The target is a nucleotidyltransferase from the Patescibacteria group, possibly a single domain of the full protein. The binder is a nanobody, and both chains are numbered sequentially from their first residue, not by an antibody scheme.

Target sequence: MELREKVEKIRDSLFRAVNRLTDALKQEKSEFIRDSVVQRFEFSFELCWKLMKLVLAYLGSENCNSPRECITVSAGVGLIDNPEKWLDYLELRNLSVHMYSQKMAEDVYELASDFVEDVKKLEKVVEEKLGRVLYNLEYG

Starting nanobody, the first parent sequence: EVQLVESGGGLVQAGGSLGLSCSASGLKFRSYFFGWYRQAPGKQREFVARISLLGRTSYADTVKGRFTISRDNAKNTVYLQMNSLKPEDTAVYYCSSNKNSENHYWGQGTLVTVSS

A model of the two together, with the target as the first chain:
């Protein structure tokens, strides 16, 4: 019950964060928009791996305690289908936290729409798996 | 229509070098991993090299230190530089690309023959 509430809270936060990232991507490219995209990507990525962690715990799967581990375990149970792409996103997040470069910012900007697409896939898979758990609790 | 077109294959002496290119069209190049695979006559296709969206590379043990994969996002082209070639490198080399489990594409291949 408490864990399920944490899952739903992060799902809601992630949905809003992805909408804000998508909104930034709709604007004309500029130095300011690019930097906003980087910030919104960083925040959304953090919510993604924390969502993976909570969902895996809620479903009784393996625990994970780092972004890399959570990506790996999530791929193994079918939450994501391209873990190498998520590991590239992890590298971009790591660079953005410790480095301020135009190359990193441009890489994030150019890959952000792919990231949004992959997050939406994750959101859909999580919704499906949570729906199965609710169905089983209610009718099983 | 997605197309991957390899070029640069040919006959080369052992110890020599050869550069392969793979021109990609009909896809958003930045969104795809790219790789090179090879198939010798009568053998299964085997992994050679792979490059991620950010340029991270990995190689089969048999080619490490001799082969280099790279990508040029501005030209929508992937390269395989092959140095210190051996007769056992003789194969048809295939360019591959993928975005996820459902977006997999292959080129037609280019023949590399390494003579002793």
């Amino acid at each position: 019950m408490e864990l399920r509430e944490k899952v739903e809270k992060i799902r809601d936060s992630l949905f809003r964060a992805v909408n804000r990232l998508t909104d930034a991507l709709k604007q004309e490219k500029s130095e300011f928009i690019r930097d906003s995209v980087v910030q919104r990507f960083e925040f959304s990525f953090e919510l993604c791996w924390k969502l993976m962690k909570l969902v895996l715990a809620y479903l009784g799967s393996e625990n994970c305690n780092s972004p890399r581990e959570c990506i790996t375990v999530s791929a193994g149970v079918g939450l994501i289908d391209n873990p190498e792409k998520w590991l590239d996103y992890l590298e971009l997040r790591n660079l953005s936290v410790h480095m301020y470069s135009q190359k990193m910012a441009e890489d994030v900007y150019e890959l952000a729409s792919d990231f949004v697409e992959d997050v939406k896939k994750l959101e859909k898979v999580v919704e499906e798996k949570l729906g199965r758990v609710l169905y089983n609790l209610e009718y099983g | 229509e997605v197309q991957l077109v390899e070029s640069g294959g040919g006959l080369v002496q052992a110890g020599g070098s050869l550069g392969l290119s793979c021109s990609a069209s009909g896809l958003k190049f930045r969104s795809y991993f790219f790789g090179w695979y090879r198939q010798a006559p009568g053998k299964q296709r085997e992994f050679v090299a792979r490059i991620s969206l950010l340029g991270r590379t990995s190689y089969a043990d048999t080619v490490k230190g001799r082969f280099t994969i790279s990508r040029d996002n501005a030209k929508n082209t992937v390269y395989l530089q092959m140095n210190s070639l051996k007769p056992e490198d003789t194969a048809v080399y295939y360019c591959s690309s993928n975005k996820n489990s459902e977006n997999h594409y292959w080129g037609q291949g280019t023949l590399v023959t390494v003579s002793s």

The structures and the changes in binding described here were all judged by computer modelling, not measured in a laboratory, so whether any of these nanobodies really binds is unknown.

The first step combined S31H + F33R, both in CDR1. In the parent sequence, the nanobody's Ser31 hydrogen-bonded to the target's Asp114, while Phe33 packed against the target's Glu84 and Lys85. With both substitutions in place, the modelled interaction became much weaker, and the parent sequence was kept. The model could no longer place His31 or Arg33 with confidence, so there were no new contacts to interpret. Arg33 may have suffered from like charge near Lys85, but the two substitutions were not separated.

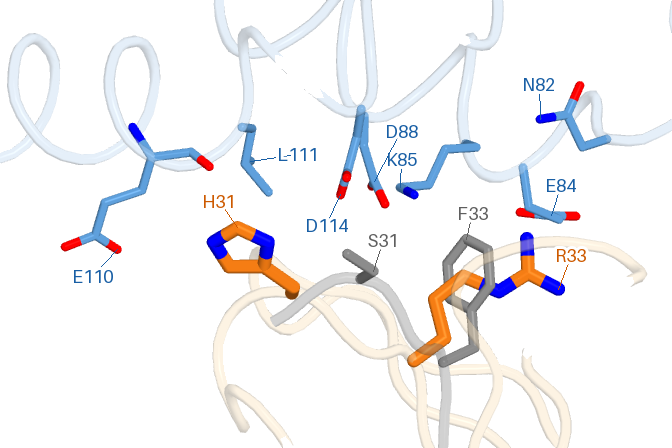
S31H and F33R, with the old side chains in gray, the new ones in orange and target residues including Glu84, Lys85 and Asp114 in blue. Each close-up shows one of several predicted models, with close polar atoms joined by dashes; a bond that most other predictions lack is treated as absent in the text.

The next step was N100T, in CDR3. Asn100 made only marginal contact with the target's Asp81, Asn82 and Lys121. The modelled interaction got weaker, and the parent sequence stayed as it was. Thr100 grazed Asp81 and Lys121 much as Asn100 had. The clearer differences lay elsewhere in the nanobody: Lys28 lost its salt bridge with the target's Asp114, and Ser101 lost its hydrogen bond to Asp81. Those losses may account for the result better than anything at position 100 itself.

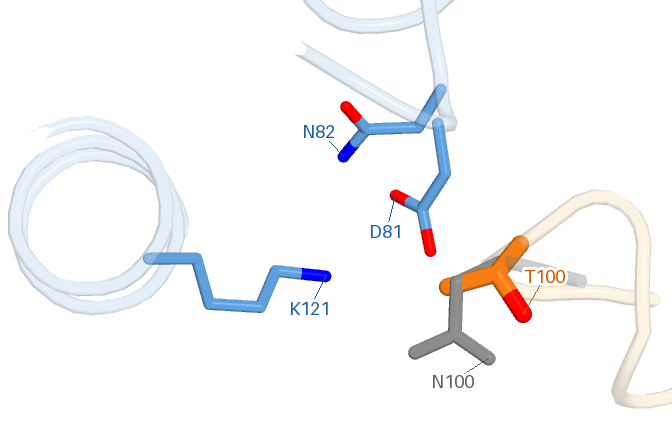
N100T, shown with the target's Asp81, Asn82 and Lys121.

F33I + E102D followed, one substitution in CDR1 and one in CDR3. Phe33 still packed on the target's Glu84 and Lys85, and Glu102 had no steady contact with the target. This time the predicted interaction grew stronger, and the double mutant became the parent sequence. Ile33 packed on the same two target residues, while Asp102 made no steady contact at this stage. A smaller apolar side chain was evidently compatible with position 33, but the model does not show which substitution brought the gain.

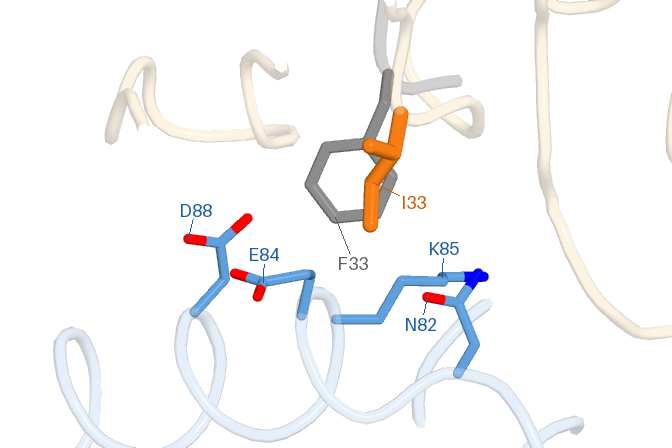
F33I, shown with the target's Glu84, Lys85, Asp88 and Asn82.

In CDR2, L54R replaced a leucine that packed on the target's Asp88, Glu91, Leu92, Asp107 and Leu111, and whose backbone hydrogen-bonded to Asp88. The substitution left the modelled interaction weaker, so it was not carried forward. Arg54 kept the backbone hydrogen bond and most of the packing, and it even formed salt bridges with Glu91 and Asp107. Ser101, however, no longer packed on Asp81. Placing a charge beside Leu92 and Leu111 probably cost more than the new salt bridges returned.

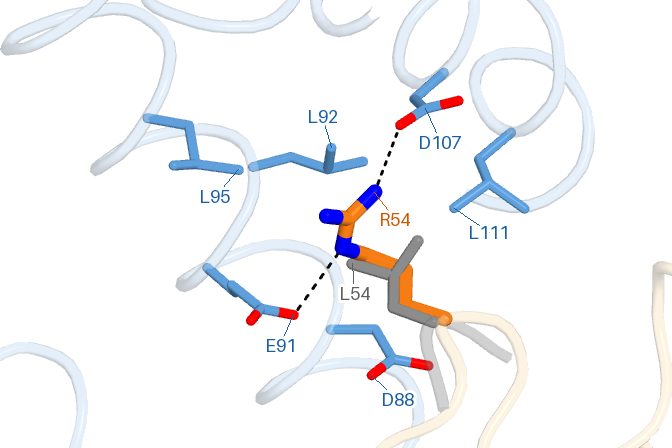
L54R, shown with target residues including Asp88, Glu91, Leu92, Asp107 and Leu111.

Position 100 was then revisited with N100F. Asn100 still made only slight contact with the target, now brushing Asp81, Asn82, Glu117 and Lys121. The predicted interaction became far weaker, and the parent sequence was retained. Phe100 packed on Lys121, and the neighboring Lys99 gained a salt bridge with the target's Asp114, but Leu54 lost its packing on Asp107. A large, apolar ring was probably a poor match for surroundings this polar and charged.

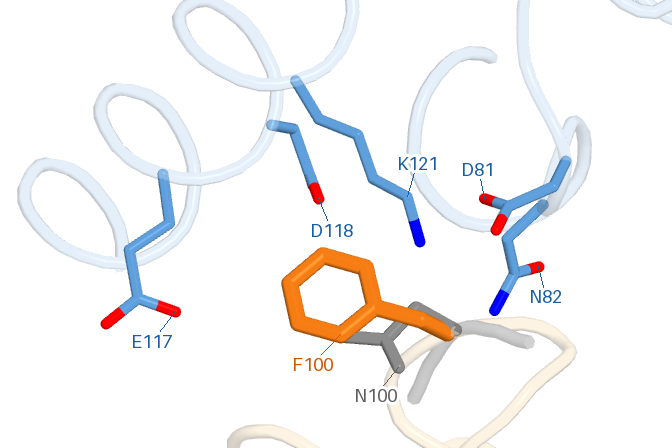
N100F, shown with target residues including Asp81, Asn82, Glu117 and Lys121.

R56G + N100G removed two side chains at once. In CDR2, Arg56 formed salt bridges with the target's Glu84 and Asp88, hydrogen-bonded to the backbone of Glu84 and packed on Leu87; Asn100 again made only light contact. The modelled interaction weakened, and neither substitution was kept. Gly56 had no steady contact, Gly100 still grazed Asp81 and Asn82, and the backbone of Ser31 gained a hydrogen bond to Lys85. The loss of Arg56's positive charge opposite two acidic residues is a likely cause, though the pair was not tested separately.

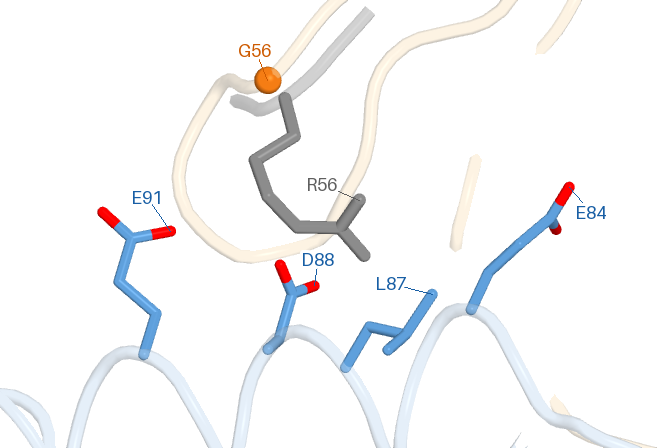
R56G, shown with the target's Glu84, Leu87, Asp88 and Glu91.

K99Y came next, in CDR3, where Lys99 formed a salt bridge with the target's Glu117. The predicted interaction became stronger, and Tyr99 entered the parent sequence. The new side chain hydrogen-bonded to Asp114 and packed on it, while the residue's backbone hydrogen-bonded to Asn82. Nearby, Arg30 now packed on Leu111 and Leu53 on Asp88, although Arg50 lost a salt bridge with Glu84. Tyrosine probably helped by offering a polar hydroxyl and a broad ring in one side chain.

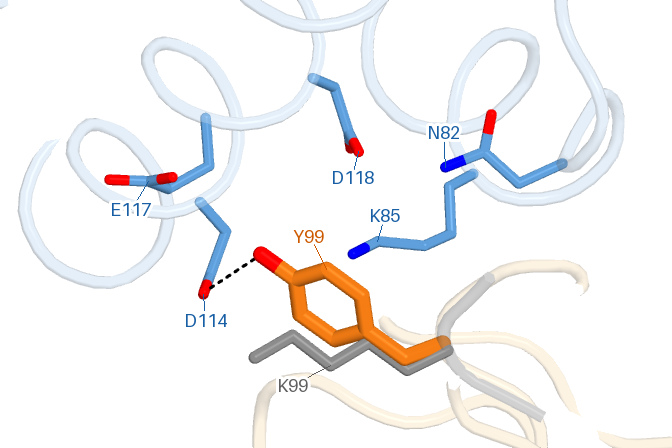
K99Y, shown with target residues including Asn82, Asp114 and Glu117.

Two neighbors in CDR3 changed together in S101R + D102E. Ser101 hydrogen-bonded to the target's Asp81 through both its side chain and its backbone and also packed on it, while Asp102 by now formed a salt bridge with Lys121. The modelled interaction got weaker, leaving the parent sequence unchanged. Arg101 kept the backbone hydrogen bond and the packing but not the side-chain hydrogen bond, and Glu102 had no steady contact. Since glutamate carries the same charge as aspartate, its greater length may be what disrupted the pairing with Lys121; the share due to Arg101 is unknown.

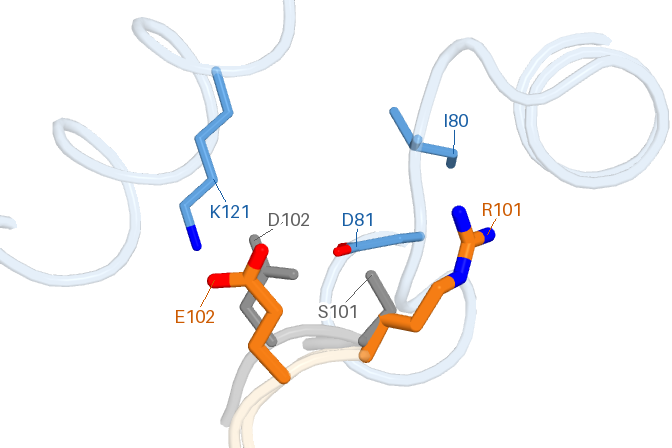
S101R and D102E, shown with the target's Ile80, Asp81 and Lys121.

The following step, N98Y, replaced a CDR3 asparagine that had no steady contact with the target. The predicted interaction strengthened, and Tyr98 was carried forward. Its side chain hydrogen-bonded to the backbone of Asp81 and packed on Asp81 and Asn82, and Arg50 regained its salt bridge with Glu84. The likely benefit is that a larger, aromatic side chain filled a place where the asparagine had contributed little.

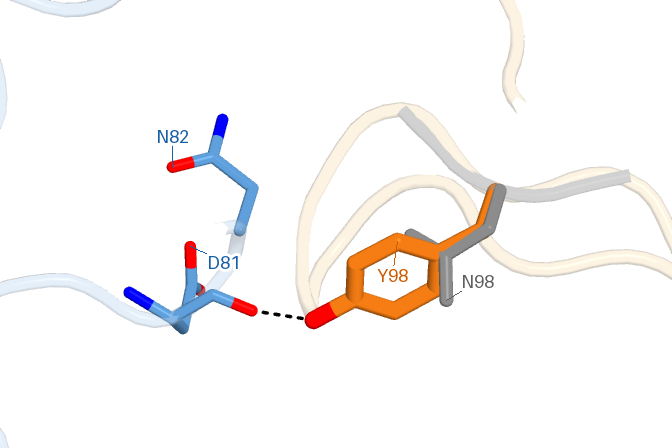
N98Y, shown with the target's Asp81 and Asn82.

L54H + Y99L altered CDR2 and CDR3 together. Leu54 packed on the target's Asp88, Glu91 and Leu92, with a backbone hydrogen bond to Asp88; Tyr99 contacted Asp114 through its side chain and Asn82 through its backbone. The modelled interaction became much weaker, and the parent sequence stood. Neither new residue could be placed reliably. Leucine at 99 cannot supply the side-chain hydrogen bond that tyrosine made to Asp114, which may have contributed, but the effect of His54 cannot be told apart from it.

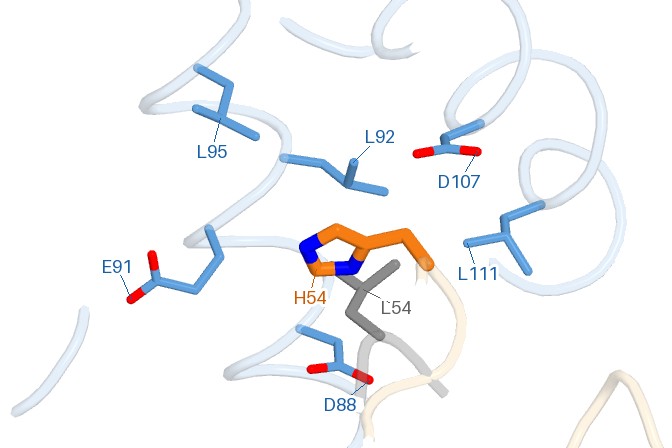
L54H, shown with target residues including Asp88, Glu91 and Leu92.

R30S + S31G returned to CDR1. Arg30 formed salt bridges with the target's Asp107 and Glu110 and packed on Leu111, and Ser31 hydrogen-bonded to Asp114. The predicted interaction became stronger, and the pair joined the parent sequence. Ser30 hydrogen-bonded to Glu110 and packed on it, the backbone of Gly31 hydrogen-bonded to Lys85, and Lys28 gained a salt bridge with Glu110. Arg50 again lost its contacts with Glu84. Lys28 seems to have taken over part of Arg30's charge pairing, which may be why losing the arginine was tolerated, but the gain belongs to the pair.

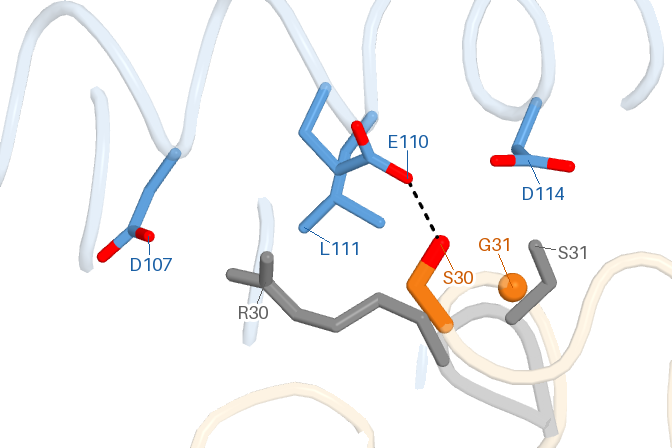
R30S and S31G, shown with the target's Asp107, Glu110, Leu111 and Asp114.

A single substitution, Y99R, then tested CDR3 once more. Tyr99 held its hydrogen bond to the target's Asp114, its packing there and its backbone hydrogen bond to Asn82. The modelled interaction became far weaker, so Tyr99 stayed. Arg99 kept the backbone hydrogen bond and formed salt bridges with Asp114 and Glu117, but it also sat close to the like-charged Lys85. Lys28 gained a hydrogen bond to Ser113 and lost its salt bridge with Glu110. Repulsion from Lys85, together with the loss of the aromatic ring, probably outweighed the added charge pairing.

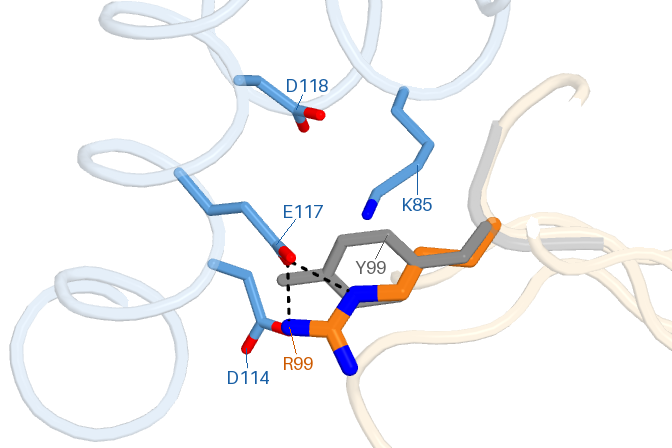
Y99R, shown with the target's Lys85, Asp114, Glu117 and Asp118.

G31K + R56F changed one residue in CDR1 and one in CDR2. Gly31 reached the target's Lys85 through its backbone, and Arg56 formed salt bridges with Glu84 and Asp88 as well as a hydrogen bond to the backbone of Glu84. The predicted interaction fell off sharply, and neither substitution was kept. The model gave no dependable position for either new side chain. Phenylalanine cannot form salt bridges with Glu84 and Asp88, and a lysine at 31 may have been repelled by Lys85; the two effects remain entangled.

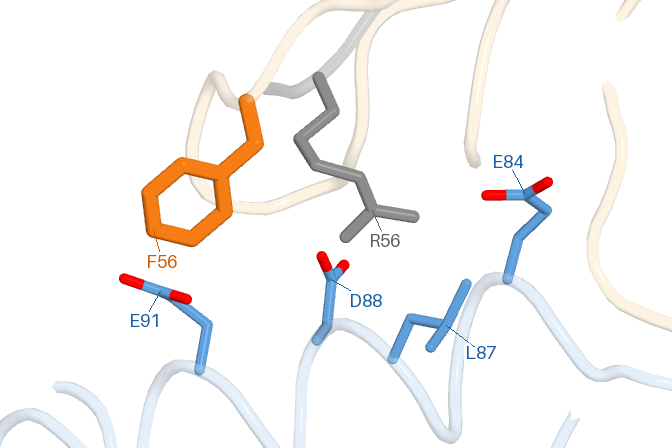
R56F, shown with the target's Glu84, Leu87, Asp88 and Glu91.

With L54Y + D102W, both replacements were aromatic. Leu54 still packed on the target's Asp88, Glu91 and Leu92 and kept its backbone hydrogen bond to Asp88, while Asp102 formed a salt bridge with Lys121. The modelled interaction was much weaker, and the parent sequence did not change. Again the new residues had no trustworthy placement. Tryptophan has no negative charge with which to pair with Lys121, a plausible part of the loss, though Tyr54 may have contributed too.

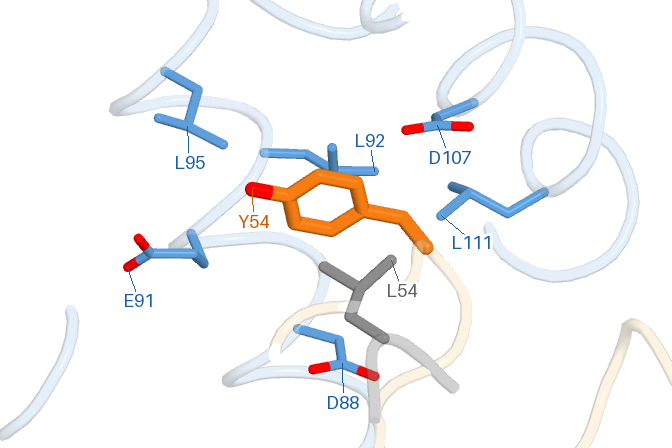
L54Y, shown with target residues including Asp88, Glu91 and Leu92.

L53N concerned the neighboring CDR2 leucine, which packed on the target's Lys85, Asp88 and Leu111 and whose backbone hydrogen-bonded to Asp88. The predicted interaction weakened, and Leu53 was retained. Asn53 preserved the backbone hydrogen bond and some packing on Leu111, but no longer packed on Lys85 or Asp88. Lys28 exchanged its salt bridge with Glu110 for a hydrogen bond to Ser113, and Leu54 gained packing on Leu111. The smaller apolar contact made by a polar side chain probably explains much of the loss.

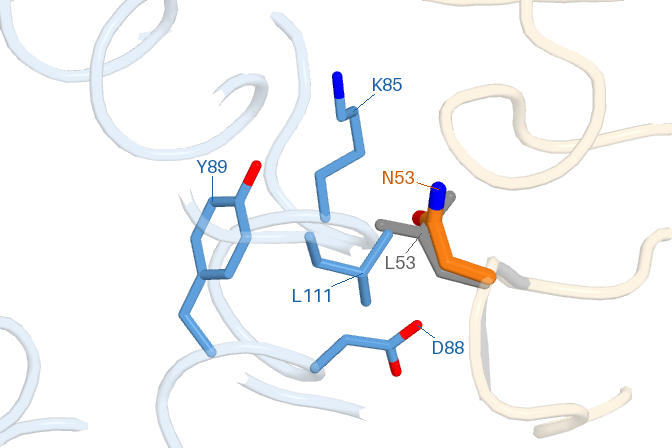
L53N, shown with the target's Lys85, Asp88, Tyr89 and Leu111.

S30L + G31M placed two larger, apolar side chains in CDR1. Ser30 hydrogen-bonded to the target's Glu110 and packed on it, and the backbone of Gly31 hydrogen-bonded to Lys85. The modelled interaction became much weaker, and the parent sequence was kept. Neither Leu30 nor Met31 was placed with confidence. Leucine cannot replace serine's side-chain hydrogen bond to Glu110, which may be one reason, but the contribution of each substitution is unresolved.

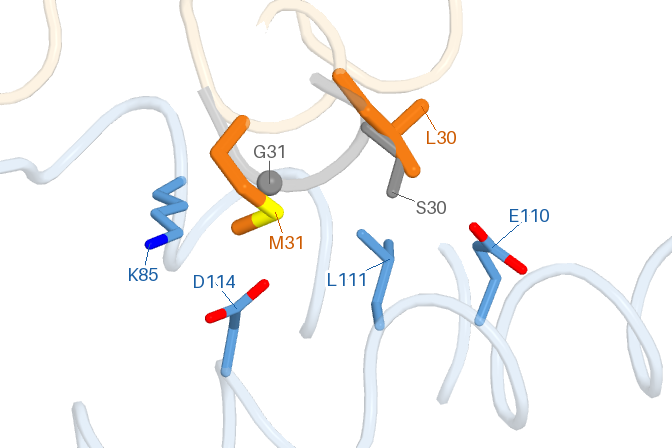
S30L and G31M, shown with the target's Lys85, Glu110, Leu111 and Asp114.

The best design overall was therefore the parent sequence that came out of R30S + S31G. It also carries F33I, E102D, K99Y and N98Y, and its predicted interaction is far stronger than that of the starting nanobody.

Final nanobody: EVQLVESGGGLVQAGGSLGLSCSASGLKFSGYIFGWYRQAPGKQREFVARISLLGRTSYADTVKGRFTISRDNAKNTVYLQMNSLKPEDTAVYYCSSYYNSDNHYWGQGTLVTVSS

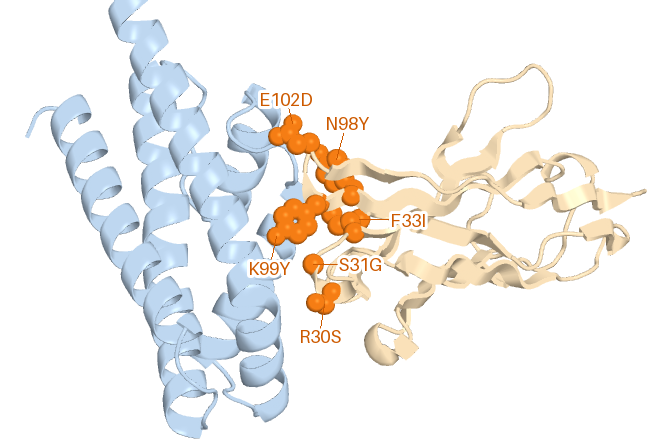
The whole final complex, with the target in pale blue, the nanobody in pale orange and the side chains that differ from the start as orange spheres.

For this target, the predictions favor a binder that matches a mostly acidic helical surface interrupted by Lys85, Lys121 and a few leucines. In CDR2, Leu53 and Leu54 should stay apolar: asparagine at 53 and arginine at 54 each weakened the modelled interaction alone, and histidine and tyrosine at 54 did poorly in pairs. Arg56 suits Glu84 and Asp88, and both pairs that removed it fared worse.

In CDR3, tyrosine is favored at 98, beside Asp81 and Asn82, and at 99, beside Asp114, where arginine was much worse. Ser101 and Asp102 appear well matched to Asp81 and Lys121, though the evidence against their replacements comes from pairs. Asn100 touches little, yet threonine and phenylalanine both weakened the prediction, so it is best left alone.

In CDR1, the favored set is Lys28 for acidic partners, a small polar Ser30 near Glu110, Gly31 beside Lys85, and an apolar Ile33. Positions 30, 31 and 33 were changed only in pairs, so their individual contributions remain uncertain. The broader caution is that adding a salt bridge is not enough: Arg54 and Arg99 both formed new ones, and both were predicted to bind less well.